Researcher: The target is an RNA polymerase sigma factor of the sigma-70 family from Mangrovibacterium, possibly just one domain of it.

Target sequence: MLKEGNHDYFLWKRIKAGNGQAFQELYDRYADILFSFGMVYSRDRELVKDCIHDLIFDLYKYRKNLAENDNIRNYLFKSLKRKVLASAKKNLRLVYSENLTQETGNELRETDADENEDQQDQLSRINRLIGQLPEKQREILNLKFQLEMPYHEISGIMDISVESVRTSVYRSIKTIREQLEGKDMILFFVLMKEYSQLN

Starting antibody Fv, numbered sequentially along each chain: VH: EVQLVQSGRGLVRPGGSLRLSCAASGFEDDDDLLSWVRQGPGMGLEWVSTILEIFESTYYVDSVKGRFTISRDNSKDTLFLHMTSLRAEDTAVYYCAKFRVGTPRRGDRDSWGQGTLVTVSS VL: DIVMTQSPSTLSASVGDRVTITCRASQSINSYLAWYQQKPGKAPKLLMYKASNLYTGVPSRFSGSGSGTEFTLTISSLQTDDFATYYCQKVTTDDLTFGPGTKVEIK

Predicted structure:
Amino acid sequence: MLKEGNHDYFLWKRIKAGNGQAFQELYDRYADILFSFGMVYSRDRELVKDCIHDLIFDLYKYRKNLAENDNIRNYLFKSLKRKVLASAKKNLRLVYSENLTQETGNELRETDADENEDQQDQLSRINRLIGQLPEKQREILNLKFQLEMPYHEISGIMDISVESVRTSVYRSIKTIREQLEGKDMILFFVLMKEYSQLN
Amino acid sequence: EVQLVQSGRGLVRPGGSLRLSCAASGFEDDDDLLSWVRQGPGMGLEWVSTILEIFESTYYVDSVKGRFTISRDNSKDTLFLHMTSLRAEDTAVYYCAKFRVGTPRRGDRDSWGQGTLVTVSS
Amino acid sequence: DIVMTQSPSTLSASVGDRVTITCRASQSINSYLAWYQQKPGKAPKLLMYKASNLYTGVPSRFSGSGSGTEFTLTISSLQTDDFATYYCQKVTTDDLTFGPGTKVEIK
Repeated sequence: MLKEGNHDYFLWKRIKAGNGQAFQELYDRYADILFSFGMVYSRDRELVKDCIHDLIFDLYKYRKNLAENDNIRNYLFKSLKRKVLASAKKNLRLVYSENLTQETGNELRETDADENEDQQDQLSRINRLIGQLPEKQREILNLKFQLEMPYHEISGIMDISVESVRTSVYRSIKTIREQLEGKDMILFFVLMKEYSQLN
Repeated sequence: EVQLVQSGRGLVRPGGSLRLSCAASGFEDDDDLLSWVRQGPGMGLEWVSTILEIFESTYYVDSVKGRFTISRDNSKDTLFLHMTSLRAEDTAVYYCAKFRVGTPRRGDRDSWGQGTLVTVSS
Repeated sequence: DIVMTQSPSTLSASVGDRVTITCRASQSINSYLAWYQQKPGKAPKLLMYKASNLYTGVPSRFSGSGSGTEFTLTISSLQTDDFATYYCQKVTTDDLTFGPGTKVEIK
């Protein structure tokens, strides 16, 4: 807890100074969690990896403009979110243009047919219910349960109050609980821990 | 390292009551399936109860429903099992446990208390 | 609802033997199954989570496989430290039921 804050503070100072070893340490420490975080916003693994490398490169390139920062994690997460979302929109437009003649609508409808035979009908139903939540609620749930972020960190990433984060989590859980009639809540919890980004 | 330290020990007559407690530094109420598991003499493990507080949900094995209550204190540092209407078949070593679902994060995924013997006899 | 069974209930083996323990669920639990090792007088220890993932610090001679309704725990070369009782546990429904256990004894 307190140990990580001290290490990040000194790491940040060395990064501002241009220390090459500090950038390697930053990458070694944060690359895995940054990848998991980026995957909340895009299923494209290579896009997320590229965004992480771009983030590290920009950090080096613009290091002299960095403010003193006690919360390096928040800075990295917010910067990565911006990069992934911007890059995903560009890729979506490219795919849309390329697929104008390929839009047959077959890919989604075939997946739905498997519901009736799948031994995972409970999982599929809960996934659909989660997917029907408002986009901000889904984002908060992914950060809270999949990435196990504390409320104050989510608050900083999304620029909303801690109380708004708590309320959104409560509201999302209440909505799903009502639709499940209070059943299968441990399975819902399991799916929250493994939930991936929704388009 | 999260350590679960149990307190309480029970020799009690049939029909009696007992409360077991389990203290842990760093209980995370949002991430953990906090549970009680028991093991009778020469028997296998039996899940007894789980609390998932953020979902306002408690669960019990059928044999203890209506007799046992799982709860946490206001500080969230202590897990309780309140047992009433105790029977001879409730005689067991009771473990508190923290079960984690999905991919483990850094650090300890599961933690178990040392066990507390509850003996129900006349 | 979901009944967990294990086979065999008891197994006699020698050091160096390959040991396989089976756990079955009455309905699919996908891969949400854990394996535990317990020695007499001690609390259980986690070996495997999510069916096939080795927990930190567990020797690589342990492996797990399976999904749906049938799961196996394998010890590739039994060691003296491995004589114990092994339990599976489902972690996906509103009850966290354990299997009845498999005792591995010295032959």

Modeller: All structures and outcomes here are a model's predictions, unverified by measurement.

Researcher: Assess whether light-chain S28N with L96E damages binding to the target.

Modeller: It does; predicted binding suffers, so the starting design remains the template. Light-chain residue 28 merely trades a glancing contact with target Gln119 for one with Asp118. Light-chain Leu96 rests against target Ile186, which Glu96 hardly reaches. Putting a charge beside that hydrophobic residue is the likelier cost, though the mutations aren't separated.

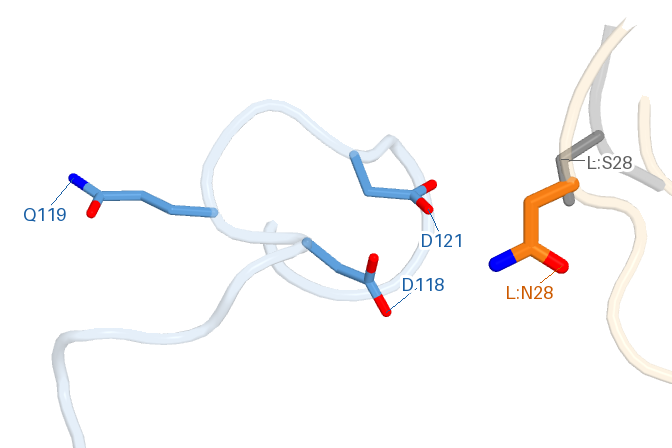
Light-chain S28N near target Asp118, Gln119 and Asp121, with the old side chain gray, the new one orange and target residues blue. Only one of the repeated predictions is pictured each time, with dashes for its possible hydrogen bonds; some don't hold up in repeat predictions, and the text doesn't count them.

Researcher: Explain how heavy-chain I54Y with E56M changes binding.

Modeller: It leaves predicted binding about as is, and the template stays. Heavy-chain Ile54 nestles against target Phe145 and Ile173, whereas Tyr54 only grazes Tyr151 and Ile173. Heavy-chain Met56 lies against target Tyr170, Ile173, Lys174 and Arg177, an area Glu56 scarcely uses. The gain and loss may cancel.

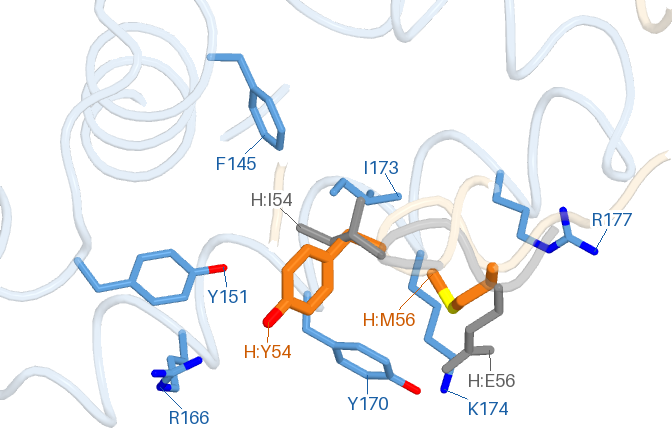
Heavy-chain I54Y and E56M with target residues including Phe145, Tyr170, Ile173 and Arg177.

Researcher: Does heavy-chain R100F with light-chain D94N help or hurt?

Modeller: It hurts in the prediction, so neither is kept. Heavy-chain Arg100 forms a salt bridge with target Glu148, while Phe100 finds no stable partner. Light-chain Asn94 still hydrogen-bonds to the backbone of target Met185 and Ile186, but lacks the charge that suits backbone NH groups. The pose also shifts, making the loss hard to assign.

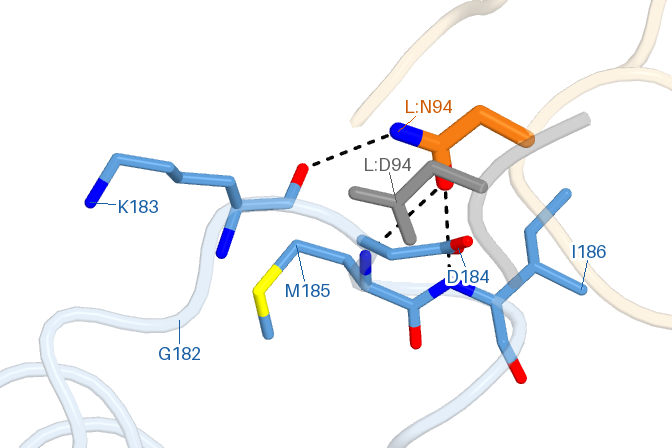
Light-chain D94N beside target Gly182 through Ile186.

Researcher: Assess whether heavy-chain F55M with R100Y damages binding.

Modeller: It doesn't; predicted binding is stable, and the template is unchanged. Like Phe55, heavy-chain Met55 fits against target Ile173, Met185, Phe188 and Phe189, though it gives up Phe145 and a backbone hydrogen bond to Arg177. A long, flexible hydrophobic side chain seems an adequate substitute. Heavy-chain Tyr100 loses the salt bridge to target Glu148, suggesting that this bridge is dispensable.

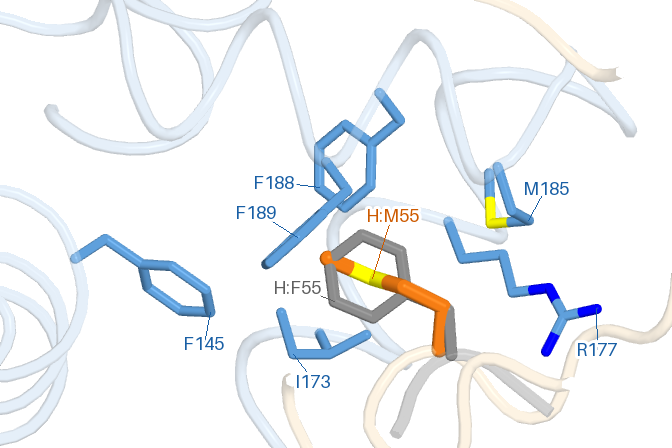
Heavy-chain F55M among target Phe145, Ile173, Arg177, Met185, Phe188 and Phe189.

Researcher: How does heavy-chain P104R with light-chain T92K change binding?

Modeller: It boosts predicted binding, and the pair enters the template. In CDR-H3, Pro104 has no lasting contact, while Arg104 reaches target Glu148. In CDR-L3, Thr92 only skims target Ile186, Leu187 and Val190, whereas Lys92 settles against Leu187 and makes a backbone-to-backbone hydrogen bond with it. Neither adds a salt bridge, so reach and backbone fit may matter more than charge. Either mutation could be responsible.

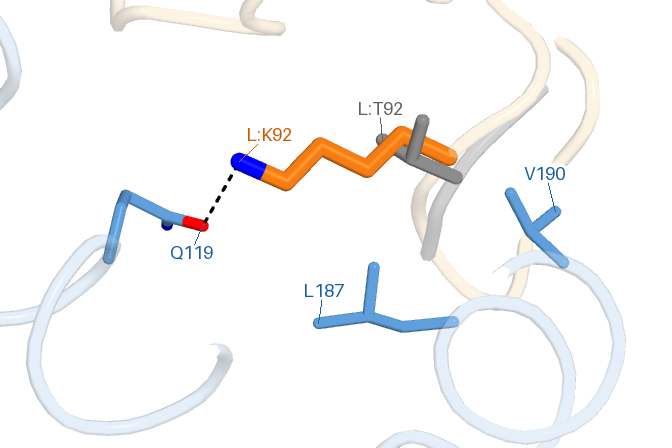
Light-chain T92K near target Gln119, Leu187 and Val190.

Researcher: Does heavy-chain D31I with light-chain Y32R help or hurt?

Modeller: Neither, by prediction, so we keep the template. Heavy-chain Ile31 forfeits Asp31's salt bridge with target Lys193 and contact with Phe189, but keeps Phe145 and adds Glu148, Phe188 and Met192. Light-chain Arg32 leaves Tyr32's partner, target Val190, for Phe189, Glu194 and Tyr195. The pose moves, and heavy-chain Leu33 and Leu52 come off target Phe189, perhaps offsetting the new contacts.

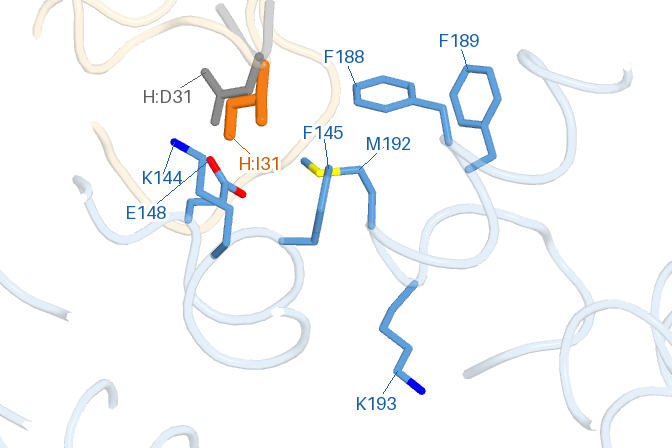
Heavy-chain D31I with target residues including Phe145, Phe188, Met192 and Lys193.

Researcher: Assess whether heavy-chain D32Q damages binding.

Modeller: It doesn't; predicted binding improves, and Gln32 joins the template. Heavy-chain Asp32 has no persistent contact and Gln32 just brushes target Phe189, so direct contacts explain little. Nearby, heavy-chain Asp30 regains a salt bridge with target Lys144 and hydrogen-bonds to Tyr151. Removing a charge from the very acidic CDR-H1 may let the loop sit better.

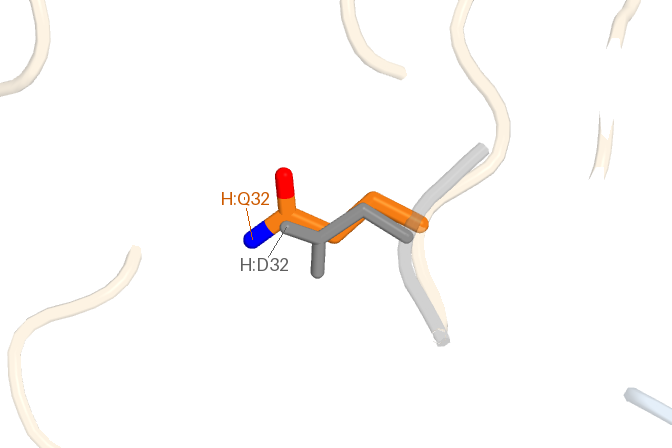
Heavy-chain D32Q, with no target residue close enough to be drawn.

Researcher: Explain briefly how heavy-chain E56W with G102W changes binding.

Modeller: Predicted binding stays much the same, so neither carries forward. Both positions start with only marginal contacts. Heavy-chain Trp56 now lies against target Tyr170 and Ile173, and Trp102 against target Val190. However, heavy-chain Val101 loses target Val190 and Lys193, so the added bulk may partly just replace a neighbour's packing.

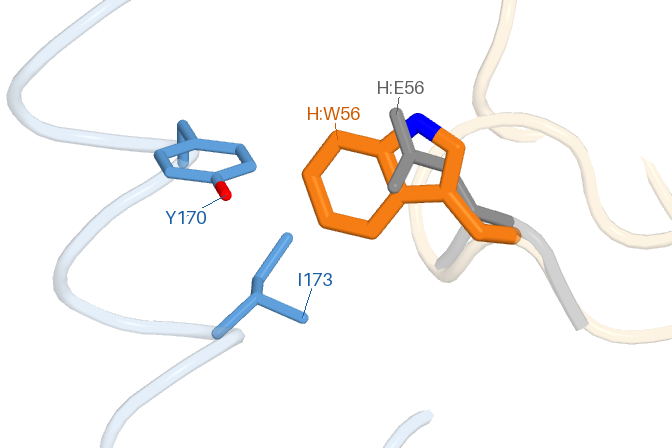
Heavy-chain E56W beside target Tyr170 and Ile173.

Researcher: Does heavy-chain T103G with light-chain V91I help or hurt?

Modeller: It helps in the model, and both go into the template. Heavy-chain Thr103 only grazes target Glu194, while Gly103 forms a backbone-to-backbone hydrogen bond with Lys193. Heavy-chain Arg104 also gains packing against target Ile33 and a backbone bond with Gln146, although light-chain Lys92 loses its bond to target Leu187. Glycine's flexibility plausibly lets CDR-H3 settle closer. Light-chain residue 91 hardly meets target Val190 before or after, but an indirect contribution remains possible.

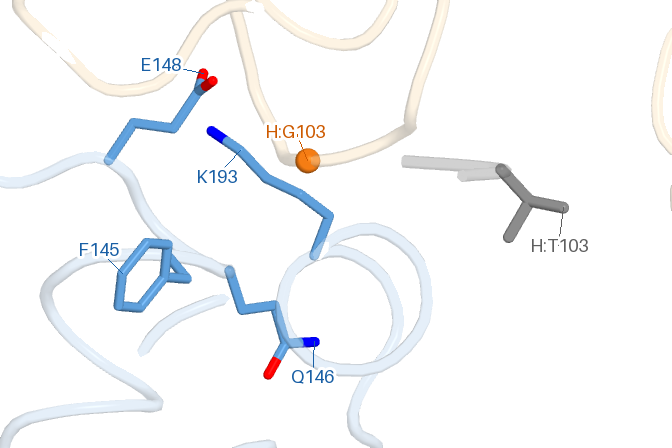
Heavy-chain T103G near target Phe145, Gln146, Glu148 and Lys193, with the old binder laid onto the new pose.

Researcher: Assess whether heavy-chain F55L damages binding.

Modeller: It does; modelled binding suffers, and Phe55 stays. Heavy-chain Leu55 keeps target Ile173, Met185 and the backbone bond to Arg177, but loses Phe188 and Phe189. Methionine retains both of those rings in the earlier trial, so the position probably needs reach more than aromaticity, and leucine falls short.

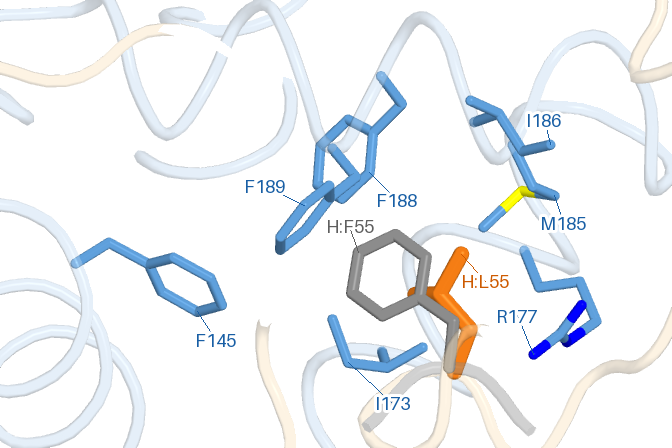
Heavy-chain F55L with target residues including Ile173, Met185, Phe188 and Phe189.

Researcher: How does heavy-chain F55L together with light-chain D94N change binding?

Modeller: It erodes predicted binding, and the template stands. Heavy-chain Leu55 again misses target Phe188 and Phe189. Light-chain Asn94 keeps hydrogen bonds to the backbone of target Met185 and Ile186 and swaps Asp184 for Gly182, but loses Asp94's packing. Since F55L is unfavorable alone, this trial says little about D94N itself.

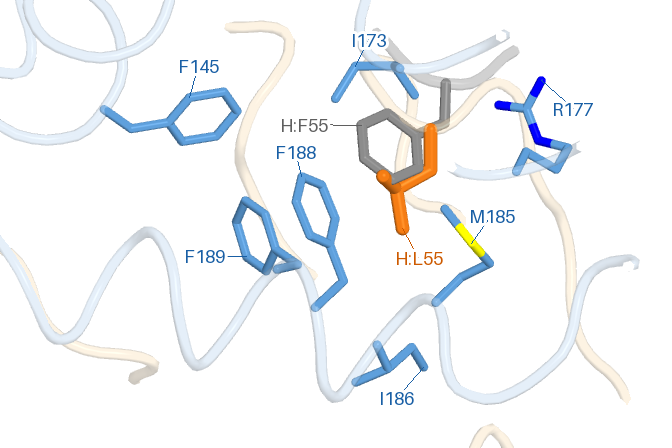
Heavy-chain F55L amid target residues including Arg177, Ile186, Phe188 and Phe189.

Researcher: Does heavy-chain R105F help or hurt?

Modeller: Neither; computed binding is about level, so Arg105 remains. Heavy-chain Phe105 preserves the backbone hydrogen bond to target Glu148 and trades packing there for Asp32, Ile33, Ser36 and Leu147. The positive charge appears unnecessary. The ring's gains may be balanced by losses elsewhere, as heavy-chain Asp31 leaves target Phe145 and heavy-chain Leu33 leaves target Ile186.

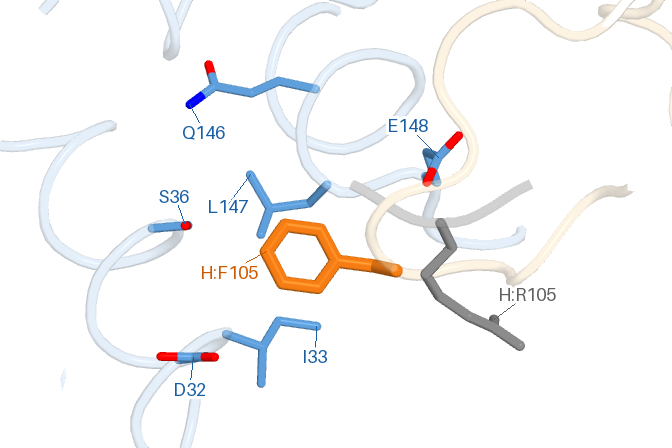
Heavy-chain R105F near target Asp32, Ile33, Ser36, Gln146, Leu147 and Glu148.

Researcher: Assess whether heavy-chain L52I with light-chain N30S damages binding.

Modeller: It doesn't; predicted binding holds steady, and the template is retained. Heavy-chain Ile52 keeps Leu52's contact with target Phe189 and adds Ile186, so either aliphatic shape seems to suit this surface. Light-chain residue 30 has no consistent target contact as asparagine or serine.

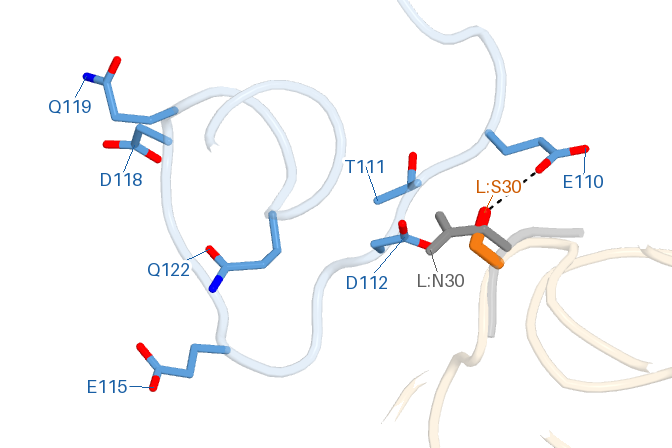
Light-chain N30S with target residues including Glu115, Asp118, Gln119 and Gln122.

Researcher: Explain how light-chain K50H changes binding.

Modeller: It leaves predicted binding essentially unchanged, and Lys50 stays. Light-chain Lys50 lies against target Glu194 and forms a salt bridge with it. His50 keeps the packing and offers a hydrogen bond instead, so a polar partner seems sufficient for this glutamate.

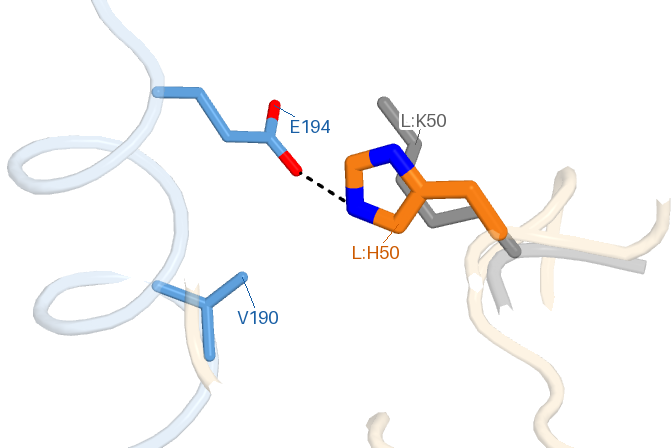
Light-chain K50H beside target Val190 and Glu194.

Researcher: Does heavy-chain D31Y with R105L help or hurt?

Modeller: It hurts, by prediction, and both are dropped. Heavy-chain Tyr31 hydrogen-bonds to the backbone of target Lys144, Glu148 and Met149, but abandons Phe145, Phe189 and the Lys193 salt bridge. Heavy-chain Leu105 touches target Ile33 and Leu147, while heavy-chain Arg104 loses both. The backbone bonds from heavy-chain residues 105 and 106 to target Glu148 also disappear. Ile31 and Phe105 are tolerated in earlier trials, so losing the original charges is an unlikely explanation alone. A disturbed CDR-H3 fit is plausible, though either mutation could cause it.

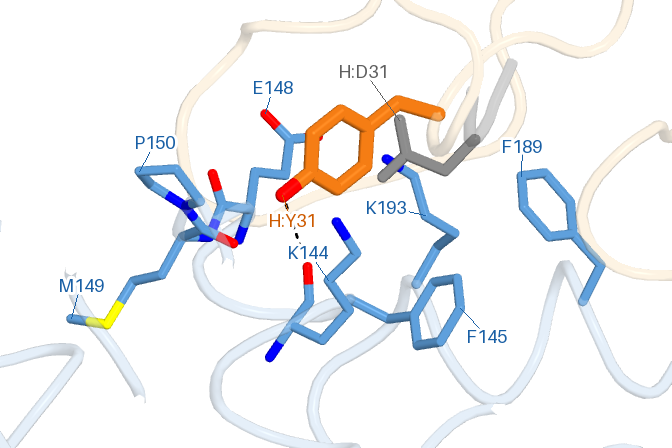
Heavy-chain D31Y with target residues including Lys144, Phe145, Glu148, Met149 and Lys193.

Researcher: Assess whether heavy-chain L52I with R104K damages binding.

Modeller: It doesn't; predicted binding is stable, and the template stays. Heavy-chain Ile52 again adds target Ile186 to Phe189. Heavy-chain Lys104 gives up Arg104's packing against target Ile33 and Leu147 and its hydrogen bonds to Ser36 and Gln146, making a backbone bond to Glu148 instead. Arginine's particular contacts therefore seem replaceable.

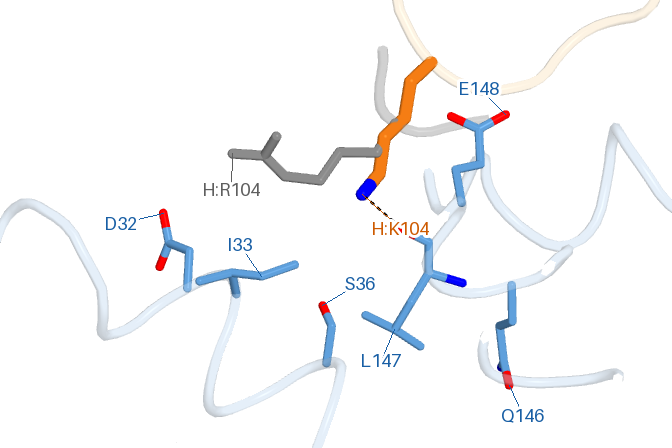
Heavy-chain R104K near target Asp32, Ile33, Ser36, Gln146, Leu147 and Glu148.

Researcher: Which design is best overall?

Modeller: The template carrying heavy-chain D32Q, T103G and P104R with light-chain V91I and T92K. It is predicted to bind far better than the start, with a confidently modelled interface.

Its sequence is: VH: EVQLVQSGRGLVRPGGSLRLSCAASGFEDDDQLLSWVRQGPGMGLEWVSTILEIFESTYYVDSVKGRFTISRDNSKDTLFLHMTSLRAEDTAVYYCAKFRVGGRRRGDRDSWGQGTLVTVSS VL: DIVMTQSPSTLSASVGDRVTITCRASQSINSYLAWYQQKPGKAPKLLMYKASNLYTGVPSRFSGSGSGTEFTLTISSLQTDDFATYYCQKIKTDDLTFGPGTKVEIK

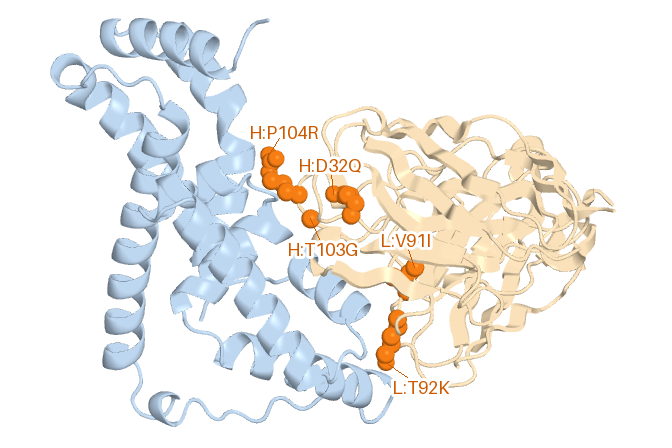
The whole final complex, with the target pale blue, the binder pale orange and side chains that differ from the start as orange spheres.

Researcher: What does this target want from a binder?

Modeller: The predictions favor hydrophobic cover for the target helix running from Met185 through Val190, along with Phe145 and Ile173. Heavy-chain Leu33, Leu52, Ile54, Phe55, Tyr59 and Val101 and light-chain Tyr32 and Leu96 supply it. Heavy-chain position 55 appears to need enough reach for target Phe188 and Phe189, as phenylalanine or methionine provides.

They also favor backbone hydrogen bonds: light-chain Asp94 with target Asp184 through Ile186, and CDR-H3 with target Gln146, Glu148 and Lys193. The preferred heavy chain has a flexible glycine at 103, a long side chain at 104 and neutral glutamine at 32, while light-chain Lys92 reaches target Leu187. Of those residues, only Gln32 has its benefit isolated. Salt bridges from heavy-chain Asp30 and Asp31 and light-chain Lys50 to target Lys144, Lys193 and Glu194, respectively, look more negotiable.

The predictions argue against leucine at heavy-chain 55 and, less certainly, against a charge at light-chain 96, asparagine at light-chain 94, or heavy-chain Tyr31 paired with Leu105. Extra bulk brings no expected gain in these trials when neighbouring residues lose their own contacts.